# Fitting a helical minibinder to a DUF306 protein

How does a small helical protein grip a surface that mixes positive charges, aromatic rings and exposed backbone? Charged and polar groups give up contact with water when they are buried, so they need well-placed partners, while rings and carbon chains need a close fit. This site, on a DUF306 domain-containing protein from Gammaproteobacteria, posed both problems.

Target sequence, possibly one domain of the protein: MRGLLLLAAIGAALTGCAGDSVKLKQDHSYVVEWIGERPLMDYAHLTVTLGADGRAYGNGGCNHWFAPYTVDGDSLSFGKIGSTRKLCAEALMEQEHRFFQALQGVQRWDISPIEQTRFWPAEGKPIRLWLEEG

Starting binder, 83 residues: DRPLSQEVVDELLRELEEALADVPNPEIDRIRERIREKGGRITVQEMQDYLSDIEGIAMRKFPDRIEEFHAFFDRLLAIVYAN

Co-folded model of the target and the binder:
Amino acid sequence: MRGLLLLAAIGAALTGCAGDSVKLKQDHSYVVEWIGERPLMDYAHLTVTLGADGRAYGNGGCNHWFAPYTVDGDSLSFGKIGSTRKLCAEALMEQEHRFFQALQGVQRWDISPIEQTRFWPAEGKPIRLWLEEG
Amino acid sequence: DRPLSQEVVDELLRELEEALADVPNPEIDRIRERIREKGGRITVQEMQDYLSDIEGIAMRKFPDRIEEFHAFFDRLLAIVYAN
């Protein structure tokens, strides 16, 4: 009897691939690379996590940040950005401010041909992010 | 980066415990214990980092109290920066 073997080969590989290819992932950290026309300054680490509970959060380079967010198809928007208020180097805090302003302007998302995640304003250049895989 | 005094660290711990008594959280507890263990050797930079982490956790867990936490932690950070 030879009919029992087909199920073993399909398990783990499909789970990972099916989740990644076209979707904006929730409960996963994205690392910011660009804020509009500017790359991040050296050594800065800015992140976005879209919580499944409708709350986004991450690191703004200096402070922790958080906001409510909504996603519906390719529409994405963030509510009022809140953050902690510690002091860092002025250049890092200026970049953080630009990041929070850029988040406030986000209206859409997509995935580029090289699988980069992009958060688009109504006009201008997007925030560009990578899913943190290491 | 300069160390705080044990007196300032003790006051900050007292403030945190009193204000966050209704915010039970094991991560906050671990940070408070770390502050307690370091004592007056904590630097200004280290303390603002600890306070920022605690604030971030509190705001994330209790988003309806964000304005309350802002006011409280701004006051604590002002103490840290004044010393």

The target presented Arg55, Tyr57, His64 and Phe66 on strands, along with a loop running through Ser83, Thr84, Arg85, Lys86 and Leu87. The binder faced them with helix 3, helix 4 and the loop between the two.

All structures and binding outcomes here were computed, not measured. A script chose the mutations, all in the binder, and each variant was built on and compared with the best design so far, called the working design.

## 1. Ser52 to Gln and Asp74 to Glu

Together, these mutations were predicted to weaken binding. In helix 3, Ser52 had hydrogen-bonded to the target's Thr84 and rested against its Lys86. In helix 4, Asp74 had formed a salt bridge with the target's Arg85. Both replacements were longer and may have overshot those partners, but the variant could not be placed reliably, and neither mutation could be blamed alone.

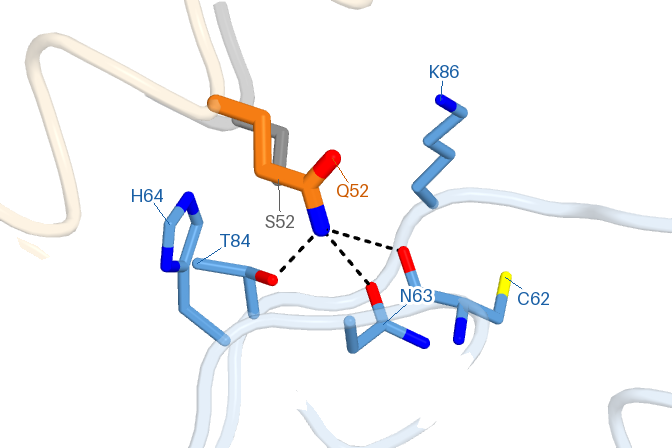
Ser52 to Gln near target Cys62, Asn63, His64, Thr84 and Lys86, with the old side chain in gray, the new one in orange and target residues in blue. In every panel, a dashed line is a polar contact in that particular model; the description keeps to bonds found in a majority of the models.

## 2. Asp49 to Glu

Predicted binding was reduced. Asp49, in helix 3, had made a salt bridge with the target's Lys86. Glutamate kept the negative charge but carried it one carbon farther out. Although the resulting complex was uncertain, the outcome suggested that reach mattered as well as charge.

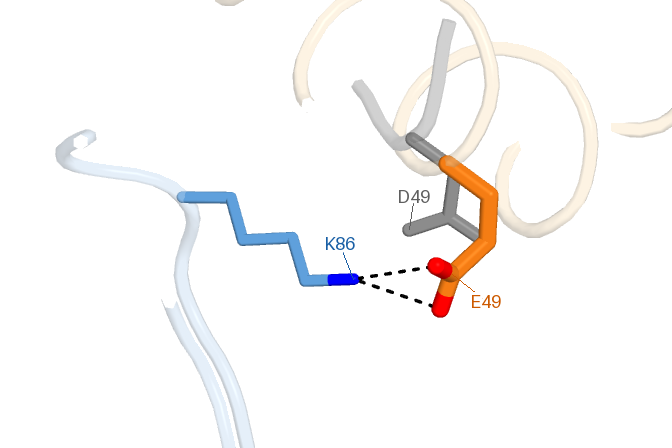
Asp49 to Glu, with target Lys86.

## 3. Pro63 to Asp and Asp74 to Tyr

This pair scored below the working design. Pro63, in the connecting loop, had leaned against the target's Arg55. Aspartate offered that arginine an opposite charge, while tyrosine removed the charge that had paired with target Arg85. With two mutations and no dependable structure, the cause remained open.

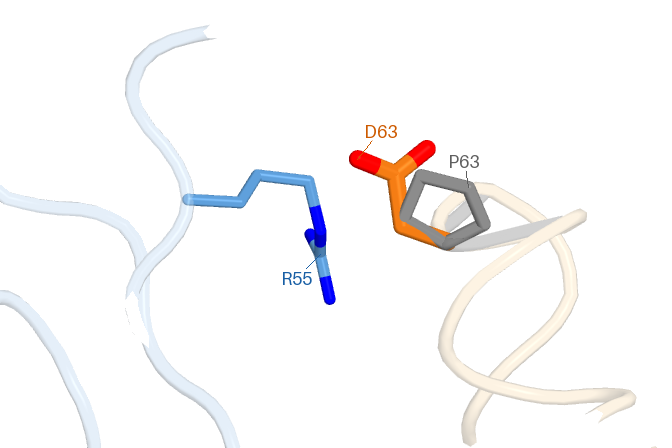
Pro63 to Asp beside target Arg55, with the variant overlaid on the earlier design's pose.

## 4. Pro63 to Leu

The variant was predicted to bind more weakly. Leucine could in principle have replaced proline's nonpolar contact with target Arg55, but no convincing binding arrangement emerged. Proline's ring also restricts the backbone, so its loss may have loosened the turn between the helices.

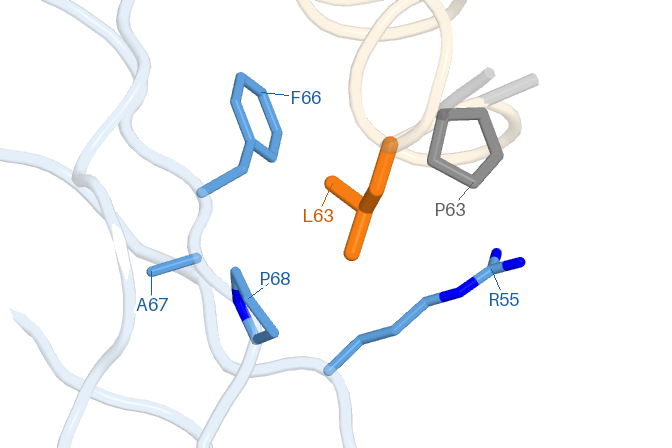
Pro63 to Leu, with target Arg55, Phe66, Ala67 and Pro68.

## 5. Ser52 to Gly

Glycine was predicted to diminish binding, and the binder's placement became uncertain. The mutation removed the hydroxyl that had bonded to target Thr84 and the small side chain that had touched target Lys86. Glycine also tends to destabilize helices, so either lost contacts or a less stable helix 3 could have been responsible.

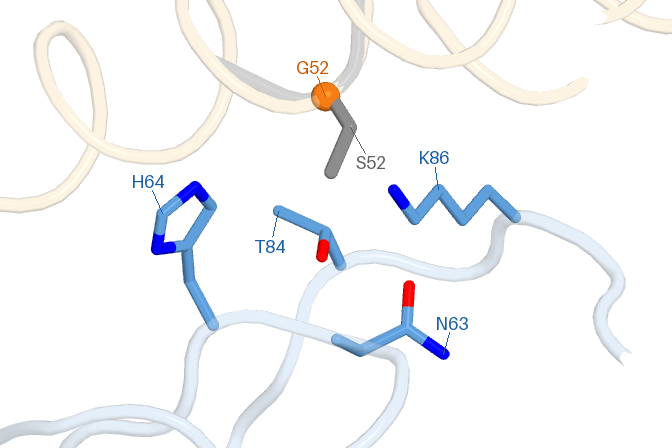
Ser52 to Gly, overlaid on the earlier design's pose, with target Asn63, His64, Thr84 and Lys86.

## 6. His70 to Gln and Tyr81 to Arg

These helix 4 mutations were predicted to boost binding greatly, and the variant became the working design. His70 had lain against target Arg85, whereas Gln70 hydrogen-bonded to the backbone of target Ser83. Arg81 kept the tyrosine's contact with target Leu87 but moved its hydrogen bond from the backbone of Leu87 to that of Arg85. The binder's Gln45 also gained a bond to the Leu87 backbone.

A loop often leaves backbone groups free for such bonds, which may explain why flexible polar side chains suited it. The two mutations' contributions could not be separated.

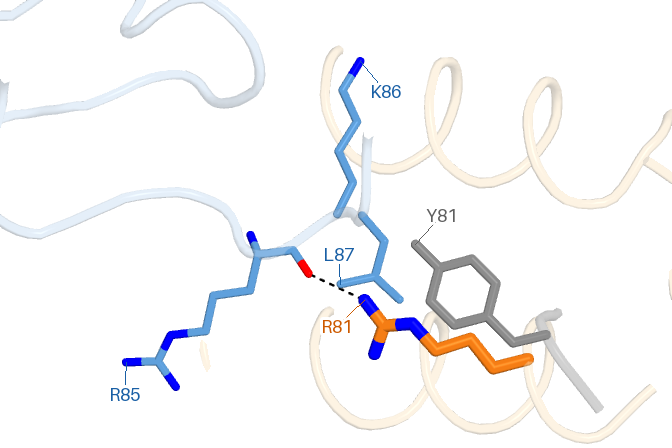
Tyr81 to Arg, with target Arg85, Lys86 and Leu87.

## 7. Arg60 to Met and Arg81 to Lys

Predicted binding fell sharply. Arg60, in helix 3, had lain against target Tyr57, and Arg81 had bonded to the target loop's backbone. Methionine lacked a charge to attract an aromatic face, and lysine lacked arginine's broad, flat hydrogen-bonding tip. Either loss could have mattered, and the modelled complex was too uncertain to help decide.

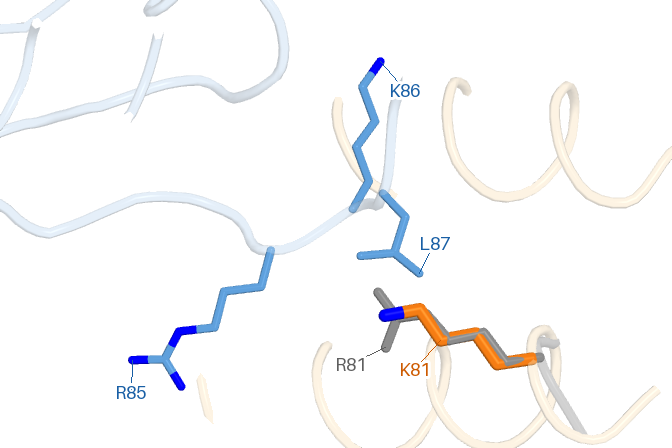
Arg81 to Lys, overlaid on the earlier design's pose, with target Arg85, Lys86 and Leu87.

## 8. Pro63 to Glu

This variant scored far below the working design. Glu63 kept the contact with target Arg55 and even added a salt bridge to it, while the binder's Gln45 lost its bond to the target's Leu87 backbone. Those contacts did not readily explain so large a drop. Since every replacement for Pro63 had fared worse, its hold on the loop's shape was a plausible common factor.

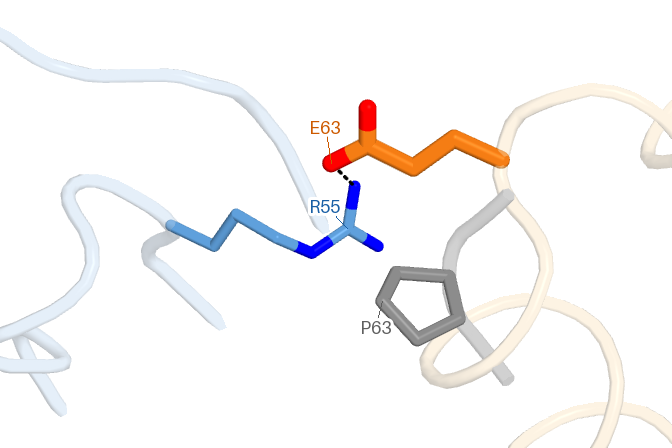
Pro63 to Glu, with target Arg55.

## 9. Leu77 to Tyr

Predicted binding was essentially unchanged, so the working design kept leucine. Leu77, in helix 4, had only grazed target Arg85 and Lys86, while the larger tyrosine settled against both. Binder Met59 gained contact with target Ser83 and Thr84, and binder Glu67 formed a salt bridge with target Lys80. However, the binder's Gln45 and Arg81 lost their bonds to the target backbone, so gains and losses may have cancelled.

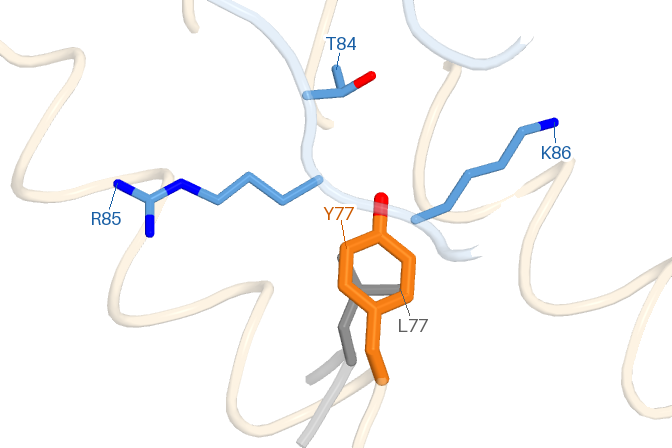
Leu77 to Tyr, with target Thr84, Arg85 and Lys86.

## 10. Asp53 to Ser

Serine was predicted to weaken binding substantially, and the complex could not be modelled with confidence. Asp53, in helix 3, had hydrogen-bonded to the target's His64. Serine can form hydrogen bonds too, but being shorter and uncharged, it was probably a poor substitute for a carboxylate reaching toward that ring.

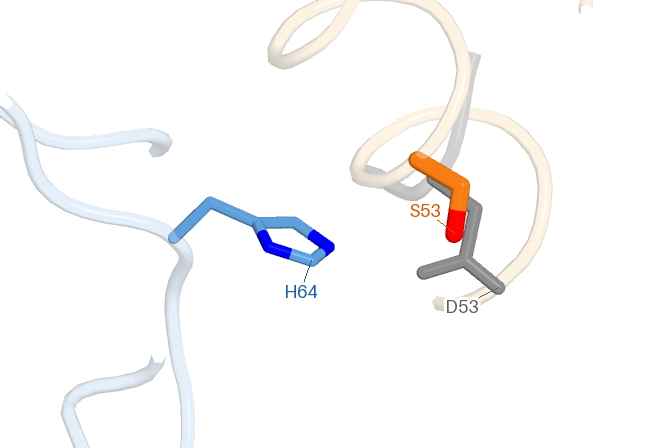
Asp53 to Ser, with target His64.

## 11. Leu77 to Asp

The variant was predicted to bind much more weakly, with no trustworthy docked structure. An acid might have seemed a natural neighbor for target Arg85 and Lys86, which leucine had only brushed. Yet tyrosine had been tolerated and aspartate was not, suggesting that this position needed bulk and nonpolar surface. Aspartate may also have destabilized the helix.

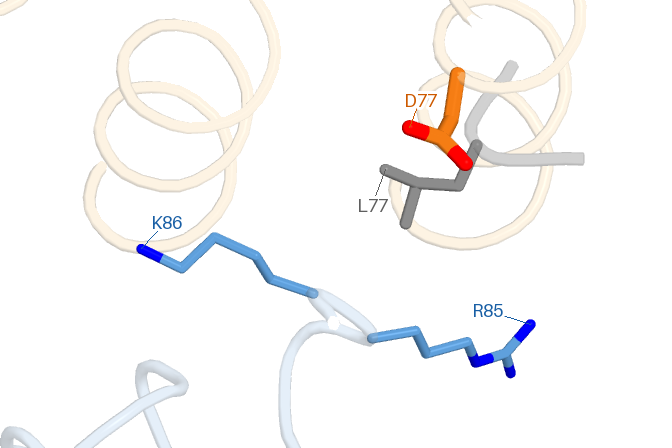
Leu77 to Asp, with target Arg85 and Lys86.

## 12. Gln70 to Met

Methionine was predicted to strengthen binding and was carried forward. Glutamine's bond to the target's Ser83 backbone disappeared. Instead, Met70 laid its side chain against target Arg85 and hydrogen-bonded to that residue through its own backbone. The binder's Glu55 also gained a salt bridge with Arg85. Methionine may have helped seat the arginine, whose long stem welcomes nonpolar contact while its tip pairs with acids.

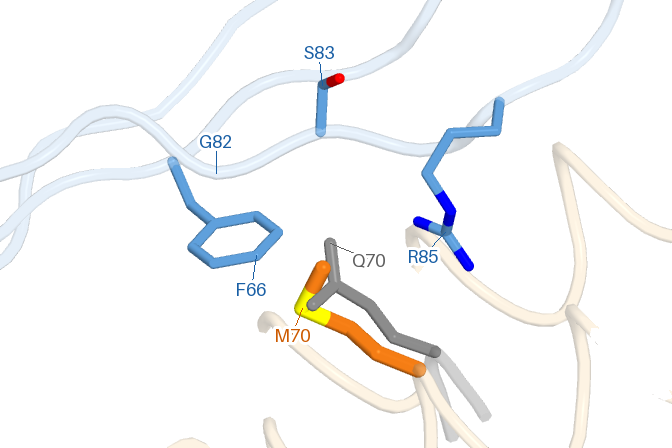
Gln70 to Met, with target Phe66, Gly82, Ser83 and Arg85.

## 13. Glu55 to Asp

Shortening this helix 3 acid was predicted to diminish binding. Asp55 still touched target Thr84, but the salt bridge that glutamate had made with target Arg85 was gone, probably because it was out of reach. Position 49 had favored the shorter acid and this one favored the longer, so the two acids were not interchangeable.

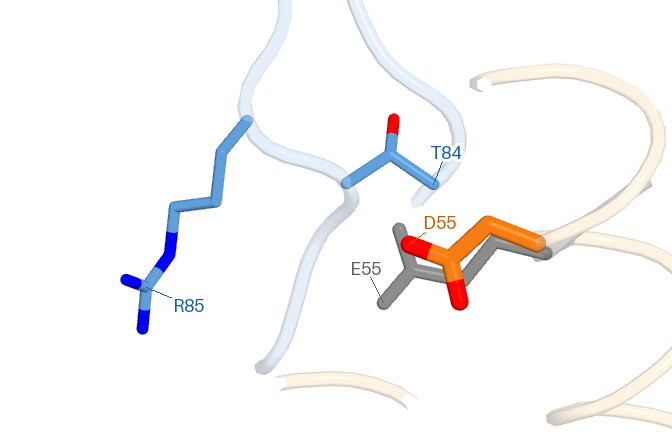
Glu55 to Asp, with target Thr84 and Arg85.

## 14. Phe73 to Leu

Predicted binding was greatly reduced, and the variant had no well-defined bound position. Phe73, in helix 4, had made only marginal contact with target Arg85, too little to account for the result. Its ring may have supported the binder's own helices in a way that the smaller leucine could not.

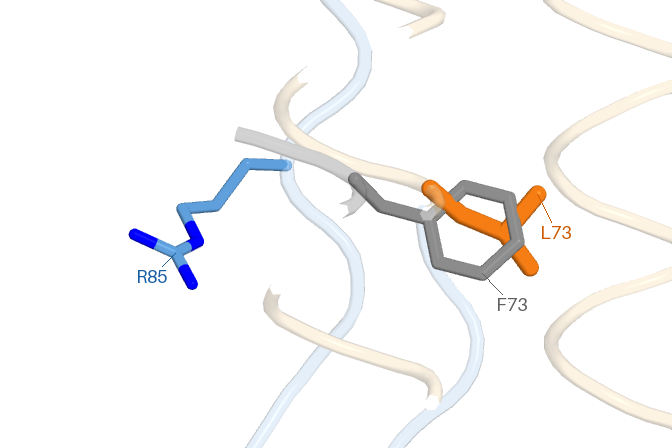
Phe73 to Leu, with target Arg85.

## 15. Met70 to Ser

Serine scored below methionine. It preserved the hydrogen bond from the binder's backbone to target Arg85 and added a side-chain bond to the same residue, but gave up methionine's snug contact. With glutamine also ranking below methionine, nonpolar packing appeared to be worth more here than a side-chain hydrogen bond.

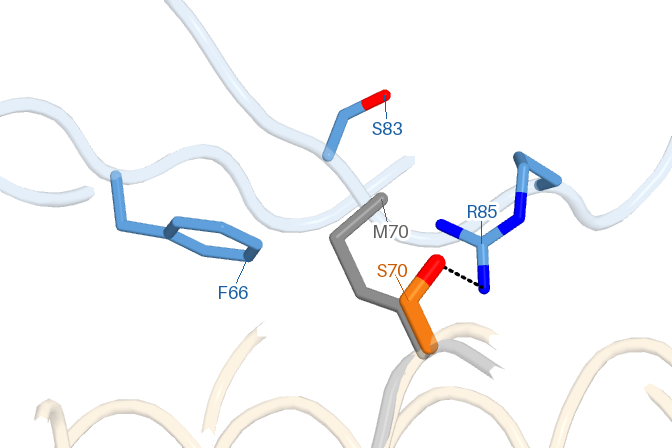
Met70 to Ser, with target Phe66, Ser83 and Arg85.

## 16. Met59 to Val

Valine was predicted to boost binding markedly and joined the working design. Like the methionine before it, this helix 3 residue rested against target Phe66, but now the binder's Met70 reached that ring as well. The compact valine may have made room for Met70, letting both helices close around the aromatic side chain.

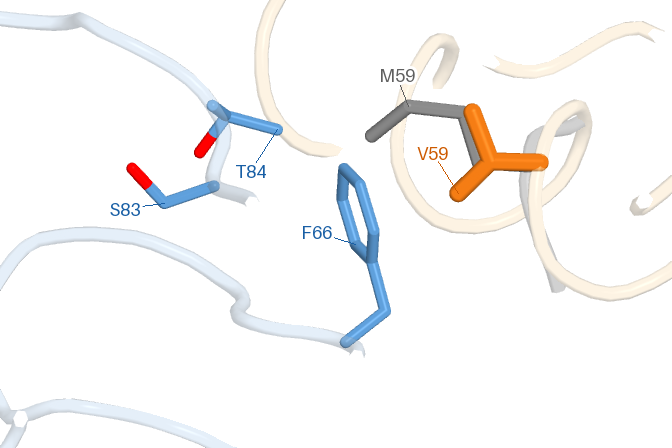
Met59 to Val, with target Phe66, Ser83 and Thr84.

## 17. Asp49 to Tyr

This variant was predicted to bind far more weakly and was not kept. Tyrosine removed the charge behind the salt bridge with target Lys86 and put a bulky ring in its place. No reliable complex emerged, but together with the glutamate result, this pointed to a preference for a short acid.

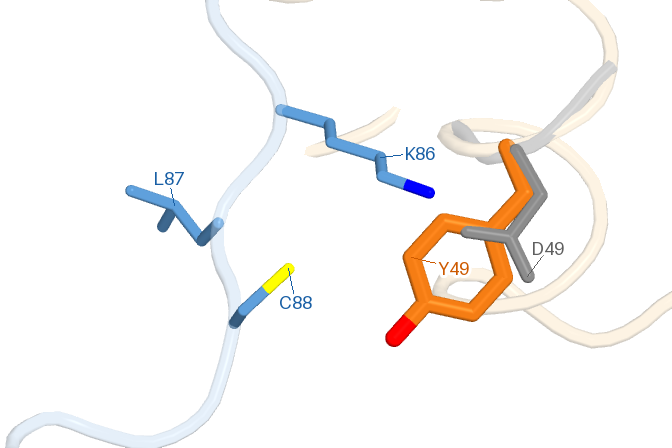
Asp49 to Tyr, overlaid on the earlier design's pose, with target Lys86, Leu87 and Cys88.

## The resulting design

The best design was variant 16, which differed from the start by Met59 to Val, His70 to Met and Tyr81 to Arg. It scored far above the starting binder, and its interface was predicted with confidence.

Final sequence: DRPLSQEVVDELLRELEEALADVPNPEIDRIRERIREKGGRITVQEMQDYLSDIEGIAVRKFPDRIEEFMAFFDRLLAIVRAN

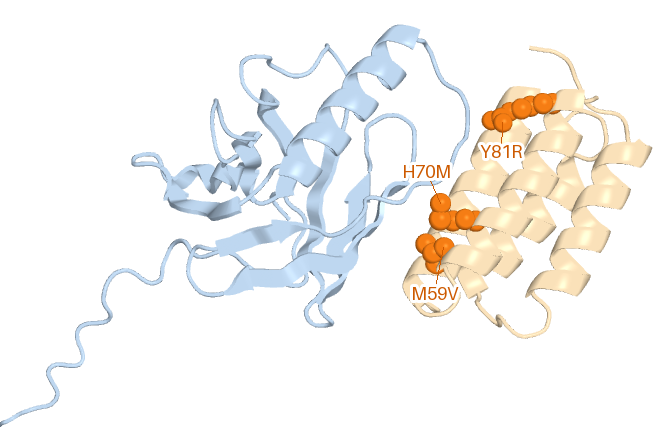
The whole final complex, with the target in pale blue, the binder in pale orange and side chains that differ from the start as orange spheres.

## What this target wants

Along the target's loop, the predictions favored polar side chains of the right length: Asp49 for target Lys86, Ser52 for target Thr84 and the longer Glu55 for target Arg85. Binder Asp74 also paired with Arg85, while binder Gln45, Gln48 and Arg81 bonded to the loop's backbone, though none of these was changed alone.

On the strands, the predictions favored Asp53 for target His64 and a nonpolar cluster around target Phe66, formed by the binder's compact Val59, Ile66 and flexible Met70. Met70 also covered target Arg85. Binder Arg60 met target Tyr57, and proline remained the preferred residue at binder position 63, beside target Arg55. Helix 4 did best with its aromatic Phe73 intact and a large, uncharged residue at 77.

The predictions argued against resizing well-matched acids, replacing the loop proline, trading Met70 for a polar residue, or adding a negative charge simply because a positive one was nearby.